User: The target is the large ribosomal subunit protein uL14c from Petrosaviidae.

Target sequence: MIQSYTLLNAADNSGAQKLMCINMRNGSIGSILVSVIKKSFLIFKKSEMLSTIIIRTRKEFKRKNGIIIKYDDNAVIVIDKKGNPKGSRIFGAIAQEFRKSSLSKIISLTNEII

Starting minibinder: QKSIDEDIIRYFENSPVRLKFRKGKDTFYIRFQREGRPSFEIYFKEQEQFDRVASALKAAKKKKGNTFDADDFDFDQ

Predicted starting complex, target first:
């Protein structure tokens, strides 16, 4: 689970590179959380607070079919206040469970779905 | 059962990933590894399920024209 002060990779082309979770306890894939910029390209202010969605976690994720998926990183993508992705592309694998959620527009930004 | 095999095979067929098969004492998993991308692992509770999926992936890898090397298999922890 992602906890407060967990360091996160940005898995999109929003300009964010590293973020820190500040308002989540036991966050899981698909959770929306507030994160603070720790490393980014110039379009973000230092320590800017952003809304983000968890797309991968190192914590084991059990799928309904009984398999367990474990990612090597904790990754998020940056979203706006309306929940739309700020970037146009997602890097790395994402879970197919996003197809059935209100976050299905995330699926259109990648071809690496598992 | 079928959806596990189909989803995993489809992902492998459509992505340039390396497979590493790990069979240990109480652990059965397949690591999906791609240069420049975060890796992930899929764990199975039973050896039979692991063996079935691993065999399907090995067949799919042959179809893509790829070969396995010694680093793709690790049977001890």
């Amino acid at each position: 689970m992602i906890q407060s002060y967990t360091l996160l990779n940005a898995a999109d082309n929003s300009g964010a590179q590293k973020l820190m979770c500040i308002n989540m306890r036991n966050g899981s894939i698909g959770s929306i959380l507030v994160s603070v910029i720790k490393k980014s390209f110039l379009i973000f202010k230092k320590s800017e607070m952003l809304s983000t969605i968890i797309i991968r976690t190192r914590k084991e994720f059990k799928r309904k079919n009984g398999i367990i998926i474990k990612y090597d990183d904790n990754a998020v993508i940056v979203i706006d206040k309306k929940g739309n992705p700020k970037g146009s592309r997602i890097f790395g694998a994402i879970a197919q469970e996003f197809r059935k959620s209100s976050l299905s527009k995330i699926i259109s930004l990648t071809n690496e779905i598992i | 059962q079928k959806s596990i095999d189909e989803d995993i095979i489809r992902y492998f067929e459509n992505s340039p990933v390396r497979l590493k098969f790990r069979k240990g004492k109480d652990t059965f998993y397949i690591r999906f590894q791609r240069e420049g991308r975060p890796s992930f692992e899929i764990y199975f509770k039973e050896q039979e399920q692991f063996d079935r999926v691993a065999s399907a992936l090995k067949a799919a890898k042959k179809k893509k024209g790829n070969t396995f090397d010694a680093d793709d298999f690790d049977f001890d922890q």

Model: All structures and binding outcomes here are computed predictions, not laboratory measurements.

User: In binder strand 3, F40 rests against target Y71, A93 and I114, and F44 against target I67. With F40L and F44E, would the binder hold on more firmly?

Model: No, far less firmly, the prediction says, so the starting design remains the baseline. The variant cannot be placed reliably on the target. Shrinking one hydrophobic side chain and charging another could each be responsible.

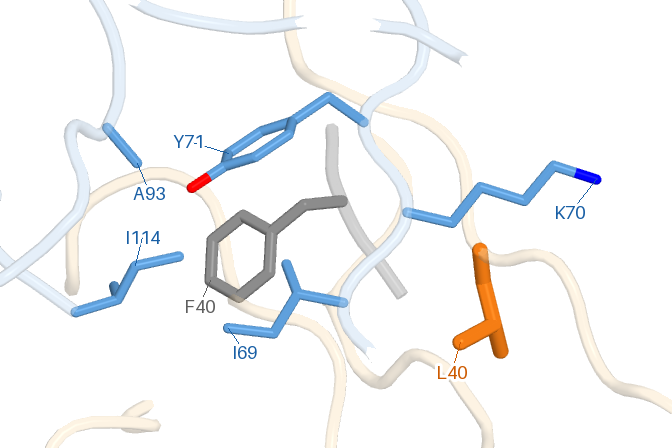
F40L laid onto the earlier pose, with the old side chain gray, the new one orange, and target residues including Y71, A93 and I114 blue. Here and below, any dashes link polar atoms that lie close in one sampled model; the description keeps to bonds found in a majority of the models.

User: Binder loop residue S39 shares a backbone hydrogen bond with target D72. Would S39G make the complex more or less stable?

Model: More stable, as modelled, and this becomes the baseline. G39 keeps that bond, and its backbone also bonds to D72 in a new way. Glycine's flexibility may let the loop fit more closely.

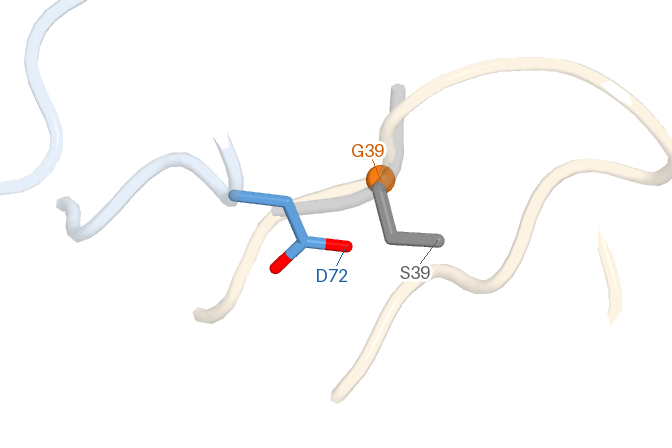
S39G beside target D72.

User: In binder helix 1, D7 now grazes target Q96, while I8 has no lasting contact. Any binding benefit from D7N with I8L?

Model: Yes, a predicted benefit, and both carry forward. N7 hydrogen-bonds to target Q96 and leans on target I114, which L8 brushes. A neutral amide may suit this hydrophobic chain end better than a charge, though neither change is tested alone.

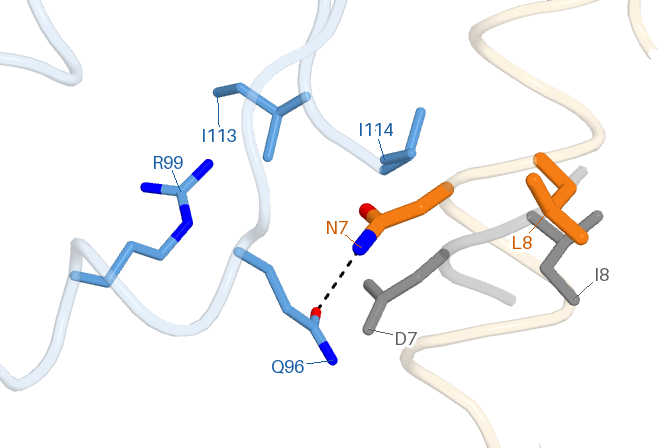
D7N and I8L near target Q96 and I114.

User: Binder Y11, in helix 1, lies against target E112 and I114. Binder Y43, in strand 3, pairs with target I68's backbone and touches target K70. Do Y11H and Y43V disrupt association?

Model: Yes, predicted association is severely disrupted. H11 adds a hydrogen bond to target E112 and V43 keeps the backbone pairing, but the binder shifts, separating its F40 from target A93 and its F44 from target I67. Either tyrosine's bulk may help seat it.

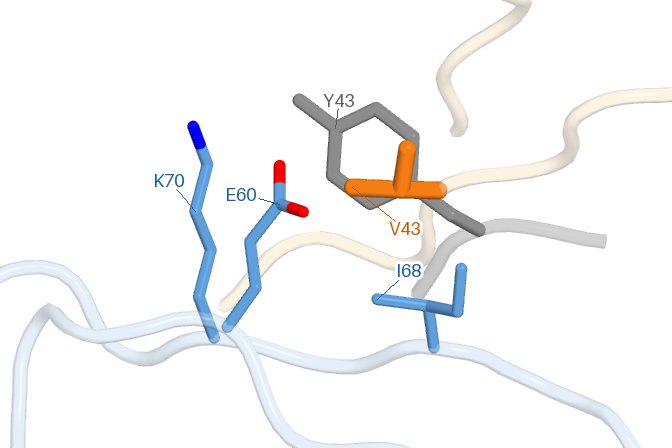
Y43V with target I68 and K70.

User: Binder E6, in helix 1, has no steady partner, and loop residue R37 skims target F91. Would E6R with R37Y tighten the hold?

Model: No, the expected hold is about as firm, so the baseline stays. R6 finds no partner and Y37 only skims target F91 and G92, suggesting both positions are peripheral.

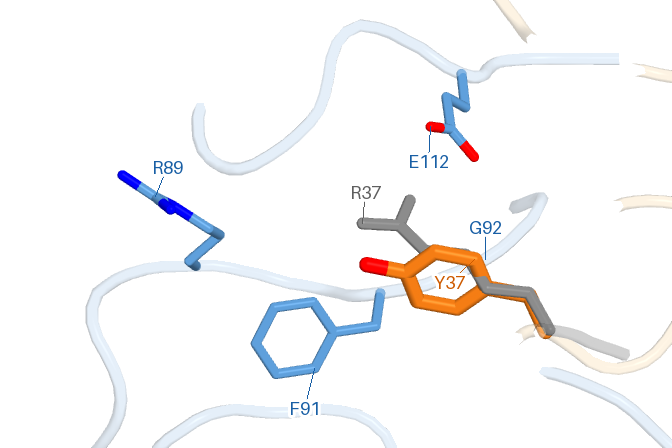
R37Y near target F91 and G92.

User: Binder Y11 covers target E112 and I114, and F40 meets target Y71, A93 and I114. How stable would the complex be with Y11Q and F40L?

Model: Far less stable, by prediction. Q11 bonds to target N111's backbone, but L40 misses target A93, and binder N7 loses target Q96 and I114. One or both rings probably fill space that the replacements cannot.

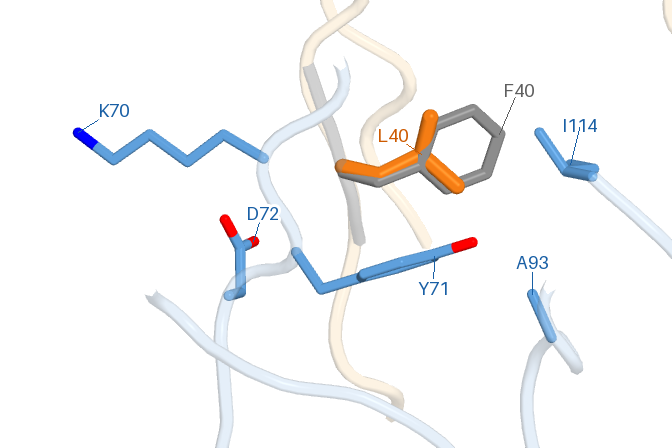
F40L among target Y71, A93 and I114.

User: Binder loop residue P38 sits on target D73, and Q49, in helix 2, grazes target N65. Any benefit from P38Y with Q49T?

Model: No predicted benefit, no harm, and neither is kept. Y38 reaches target R56, F91 and G92, while T49 loses touch. The new packing may merely replace the old.

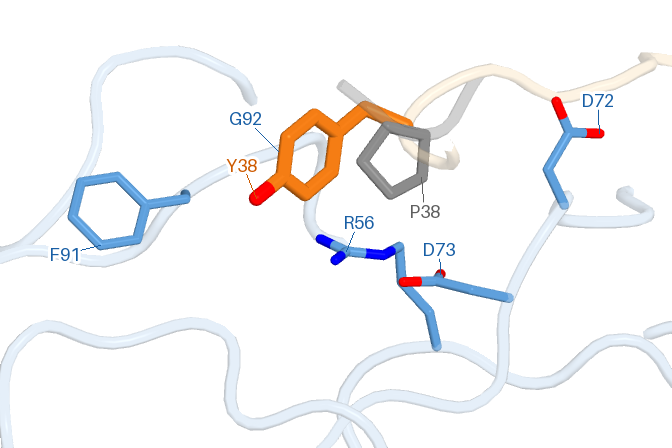
P38Y with target R56, D73, F91 and G92.

User: Binder I4, in helix 1, contacts target I67. Does I4S disrupt association?

Model: No, association is predicted to improve, and S4 joins the baseline. It trades that packing for a hydrogen bond to target N65, so a polar side chain seems to suit this spot.

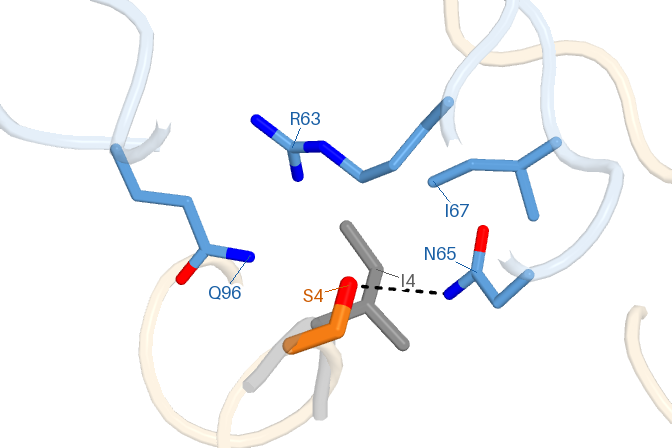
I4S near target N65 and I67.

User: In binder helix 1, S3 brushes target Q96, while N7 bonds to it and touches target I114. Would S3D with N7D hold more firmly?

Model: No, much less firmly in the prediction. D3 makes no lasting contact, and D7 keeps the bond but loses target I114. Added negative charge may be unwelcome near the target's terminal carboxylate.

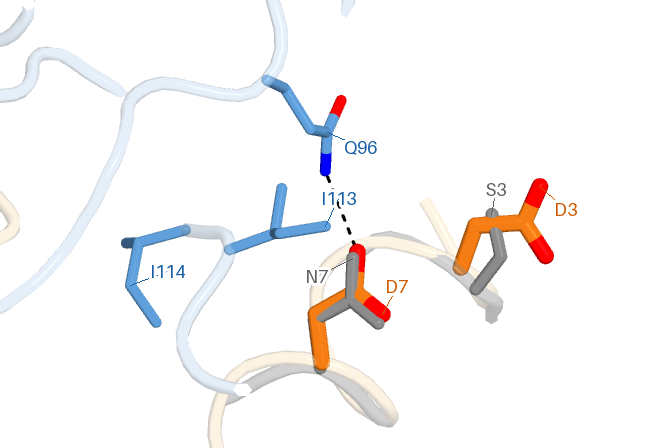
N7D and S3D with target Q96, I113 and I114.

User: Binder N7 engages target Q96 and I114, and loop residue K45 just reaches target G66. Would N7H with K45D raise or lower stability?

Model: Lower it, as computed. H7 still bonds to target Q96, but both it and binder L8 lose target I114. D45 only grazes target K62 and G66. The lost packing might matter, as might the charge reversal.

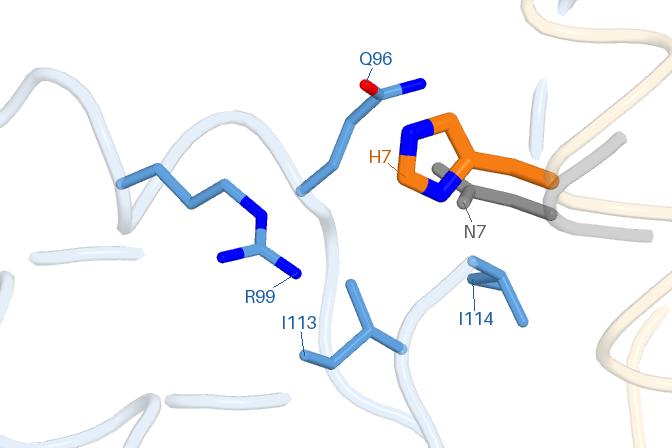
N7H near target Q96 and I114.

User: Binder S4 bonds to target N65, and E41, in strand 3, pairs with target K70's backbone. Any benefit from S4T with E41T?

Model: None predicted, and no harm, so the baseline stands. Both bonds survive, plausibly because threonine retains serine's hydroxyl and backbone pairing does not require glutamate.

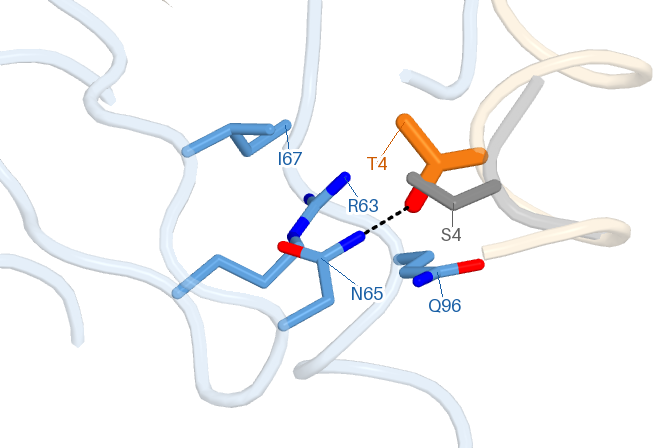
S4T beside target N65.

User: Binder S4 has that bond to target N65, while R31, in strand 2, forms a salt bridge with target D72. Do S4Q and R31K disrupt association?

Model: No, modelled association is about the same, and neither is adopted. Q4 bonds to target R63 and touches target I67, while K31 drops the bridge. Either the bridge matters little or the effects cancel.

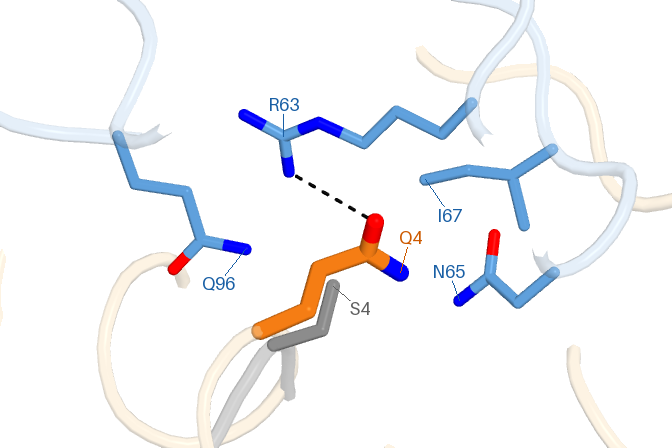
S4Q with target R63, N65 and I67.

User: Binder S3 skims target Q96, and N7 contacts target Q96 and I114. Would S3N with N7Q give a firmer grip?

Model: No, the predicted grip is similar, leaving the baseline unchanged. N3 has no steady contact. Q7 lies against target Q96, I113 and I114 and bonds to I113's backbone, perhaps offsetting binder L8's lost contact with target I114.

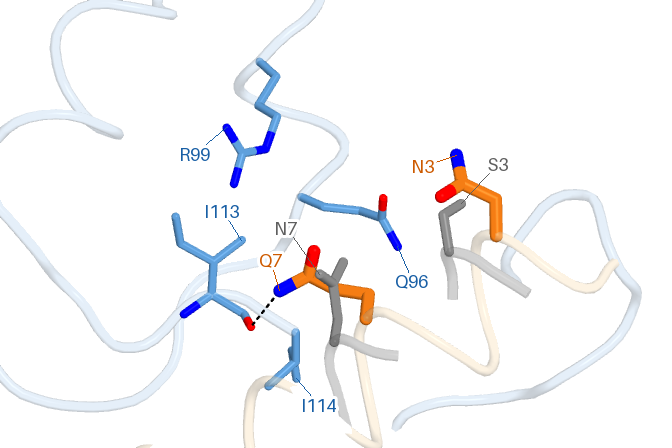
N7Q and S3N near target Q96, I113 and I114.

User: Binder N7 and Y11 share target I114 and also meet target Q96 and E112, respectively. With N7D and Y11Q, is the complex more or less stable?

Model: Much less stable, as modelled. D7 disengages, and Q11 swaps its packing for a bond to target I113's backbone. Binder F12 reaches target I114, but binder L8 loses it and F40 loses target A93. The new contacts apparently cannot replace the old.

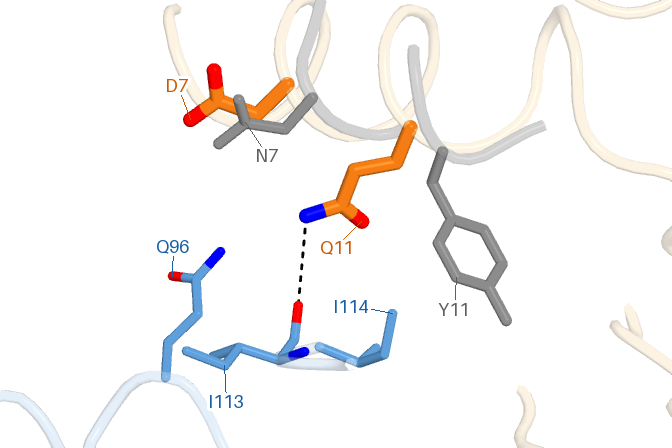
Y11Q and N7D near target Q96, I113 and I114, with the old binder laid onto the new pose.

User: Binder F40 nestles among target Y71, A93 and I114, while K45 grazes target G66. Any benefit from F40W with K45Y?

Model: None. The pair is a large predicted liability. W40 keeps the same partners and Y45 meets target I68, but binder L8 loses target I114. Tryptophan may crowd the site, though the contacts do not clearly explain so large a drop.

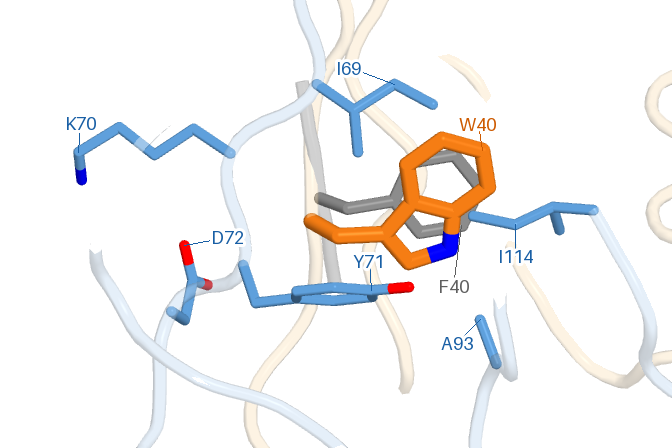
F40W among target Y71, A93 and I114.

User: Binder Q33, in strand 2, lightly touches target D72. Does Q33E disrupt association?

Model: No, predicted association is essentially unaffected, and the baseline stays. E33 loses a contact that probably contributes little.

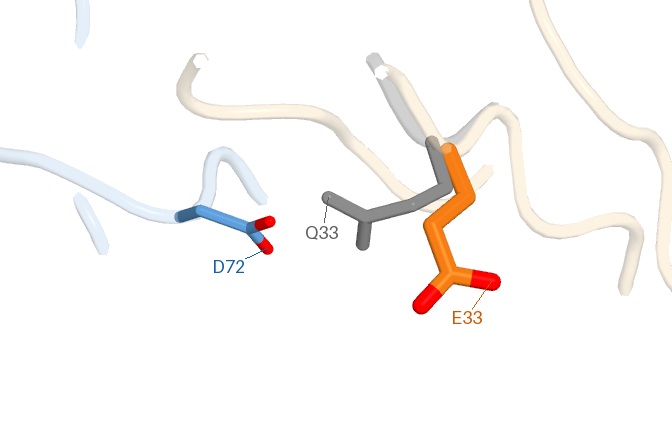
Q33E near target D72.

User: Binder A60, in helix 2, has no steady target contact. Would A60V strengthen the hold?

Model: No, it is expected to be about as firm, so A60 stays. Valine is also out of the target's reach, which likely explains why.

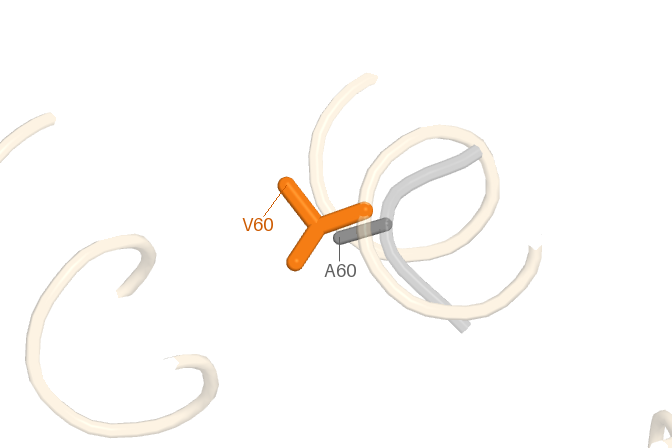
A60V, with no target residue close enough to draw.

User: Binder I42, in strand 3, lies on target I67 and I69. Would I42Y leave the complex more or less stable?

Model: About equally stable, by prediction, and it is not kept. Y42 retains both partners and bonds to target R63, while binder S4 switches from target N65 to Q96. Preserving the packing may be what counts.

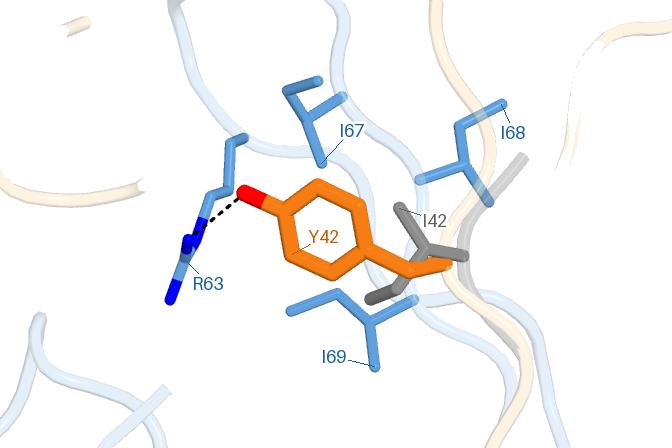
I42Y with target R63, I67 and I69.

User: Neither Q1, at the binder's tip, nor F75, in its strand 4, steadily contacts the target. Any benefit from Q1D with F75Y?

Model: Yes, a predicted benefit, and both are kept. D1 brushes target N65 and Q96, and Y75 stays off the interface. Binder N7 gains target I113, while S4 loses its bond to target N65. These small shifts offer no clear explanation.

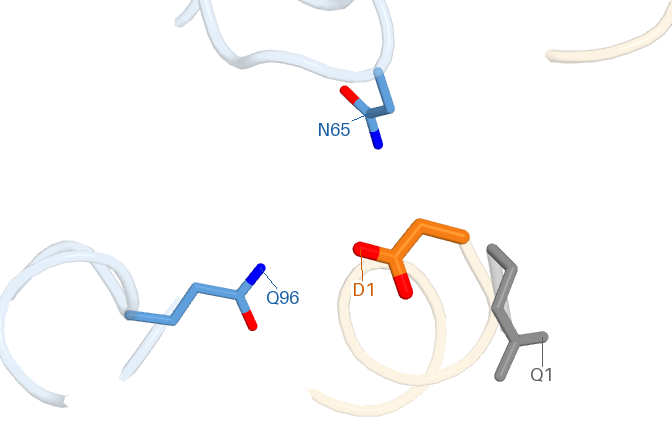
Q1D near target N65 and Q96.

User: Which design is best overall?

Model: The one carrying Q1D, I4S, D7N, I8L, S39G and F75Y. Its predicted binding is far better than the starting design's, with a confidently modelled interface.

Final sequence: DKSSDENLIRYFENSPVRLKFRKGKDTFYIRFQREGRPGFEIYFKEQEQFDRVASALKAAKKKKGNTFDADDFDYDQ

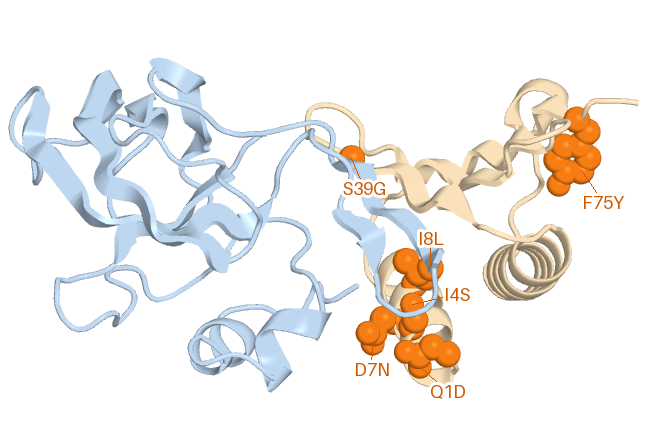
The final complex, with the target pale blue, the binder pale orange, and side chains that differ from the start as orange spheres.

User: What does this target want from a binder?

Model: The predictions favor backbone pairing of binder G39, E41 and Y43 with target D72, K70 and I68, with glycine preferred over serine at 39. Hydrophobic side chains line this stretch: binder F40 against target Y71, A93 and I114, isoleucine or tyrosine at 42 against target I67 and I69, and binder F44 against target I67.

In binder helix 1, they favor Y11 and L8 around target I114, a neutral amide at 7 near target Q96, and a polar residue at 4, where the final serine bonds to target R63. Binder R31 and R34 add salt bridges to target D72 and E112, though the former may be dispensable and the latter is untested.

The predictions argue against resizing binder F40, replacing Y11 with smaller polar residues, or returning aspartate to 7, and they suggest keeping the rings at 43 and 44. Each of these cautions comes from paired changes, so the blame on any single residue remains an inference.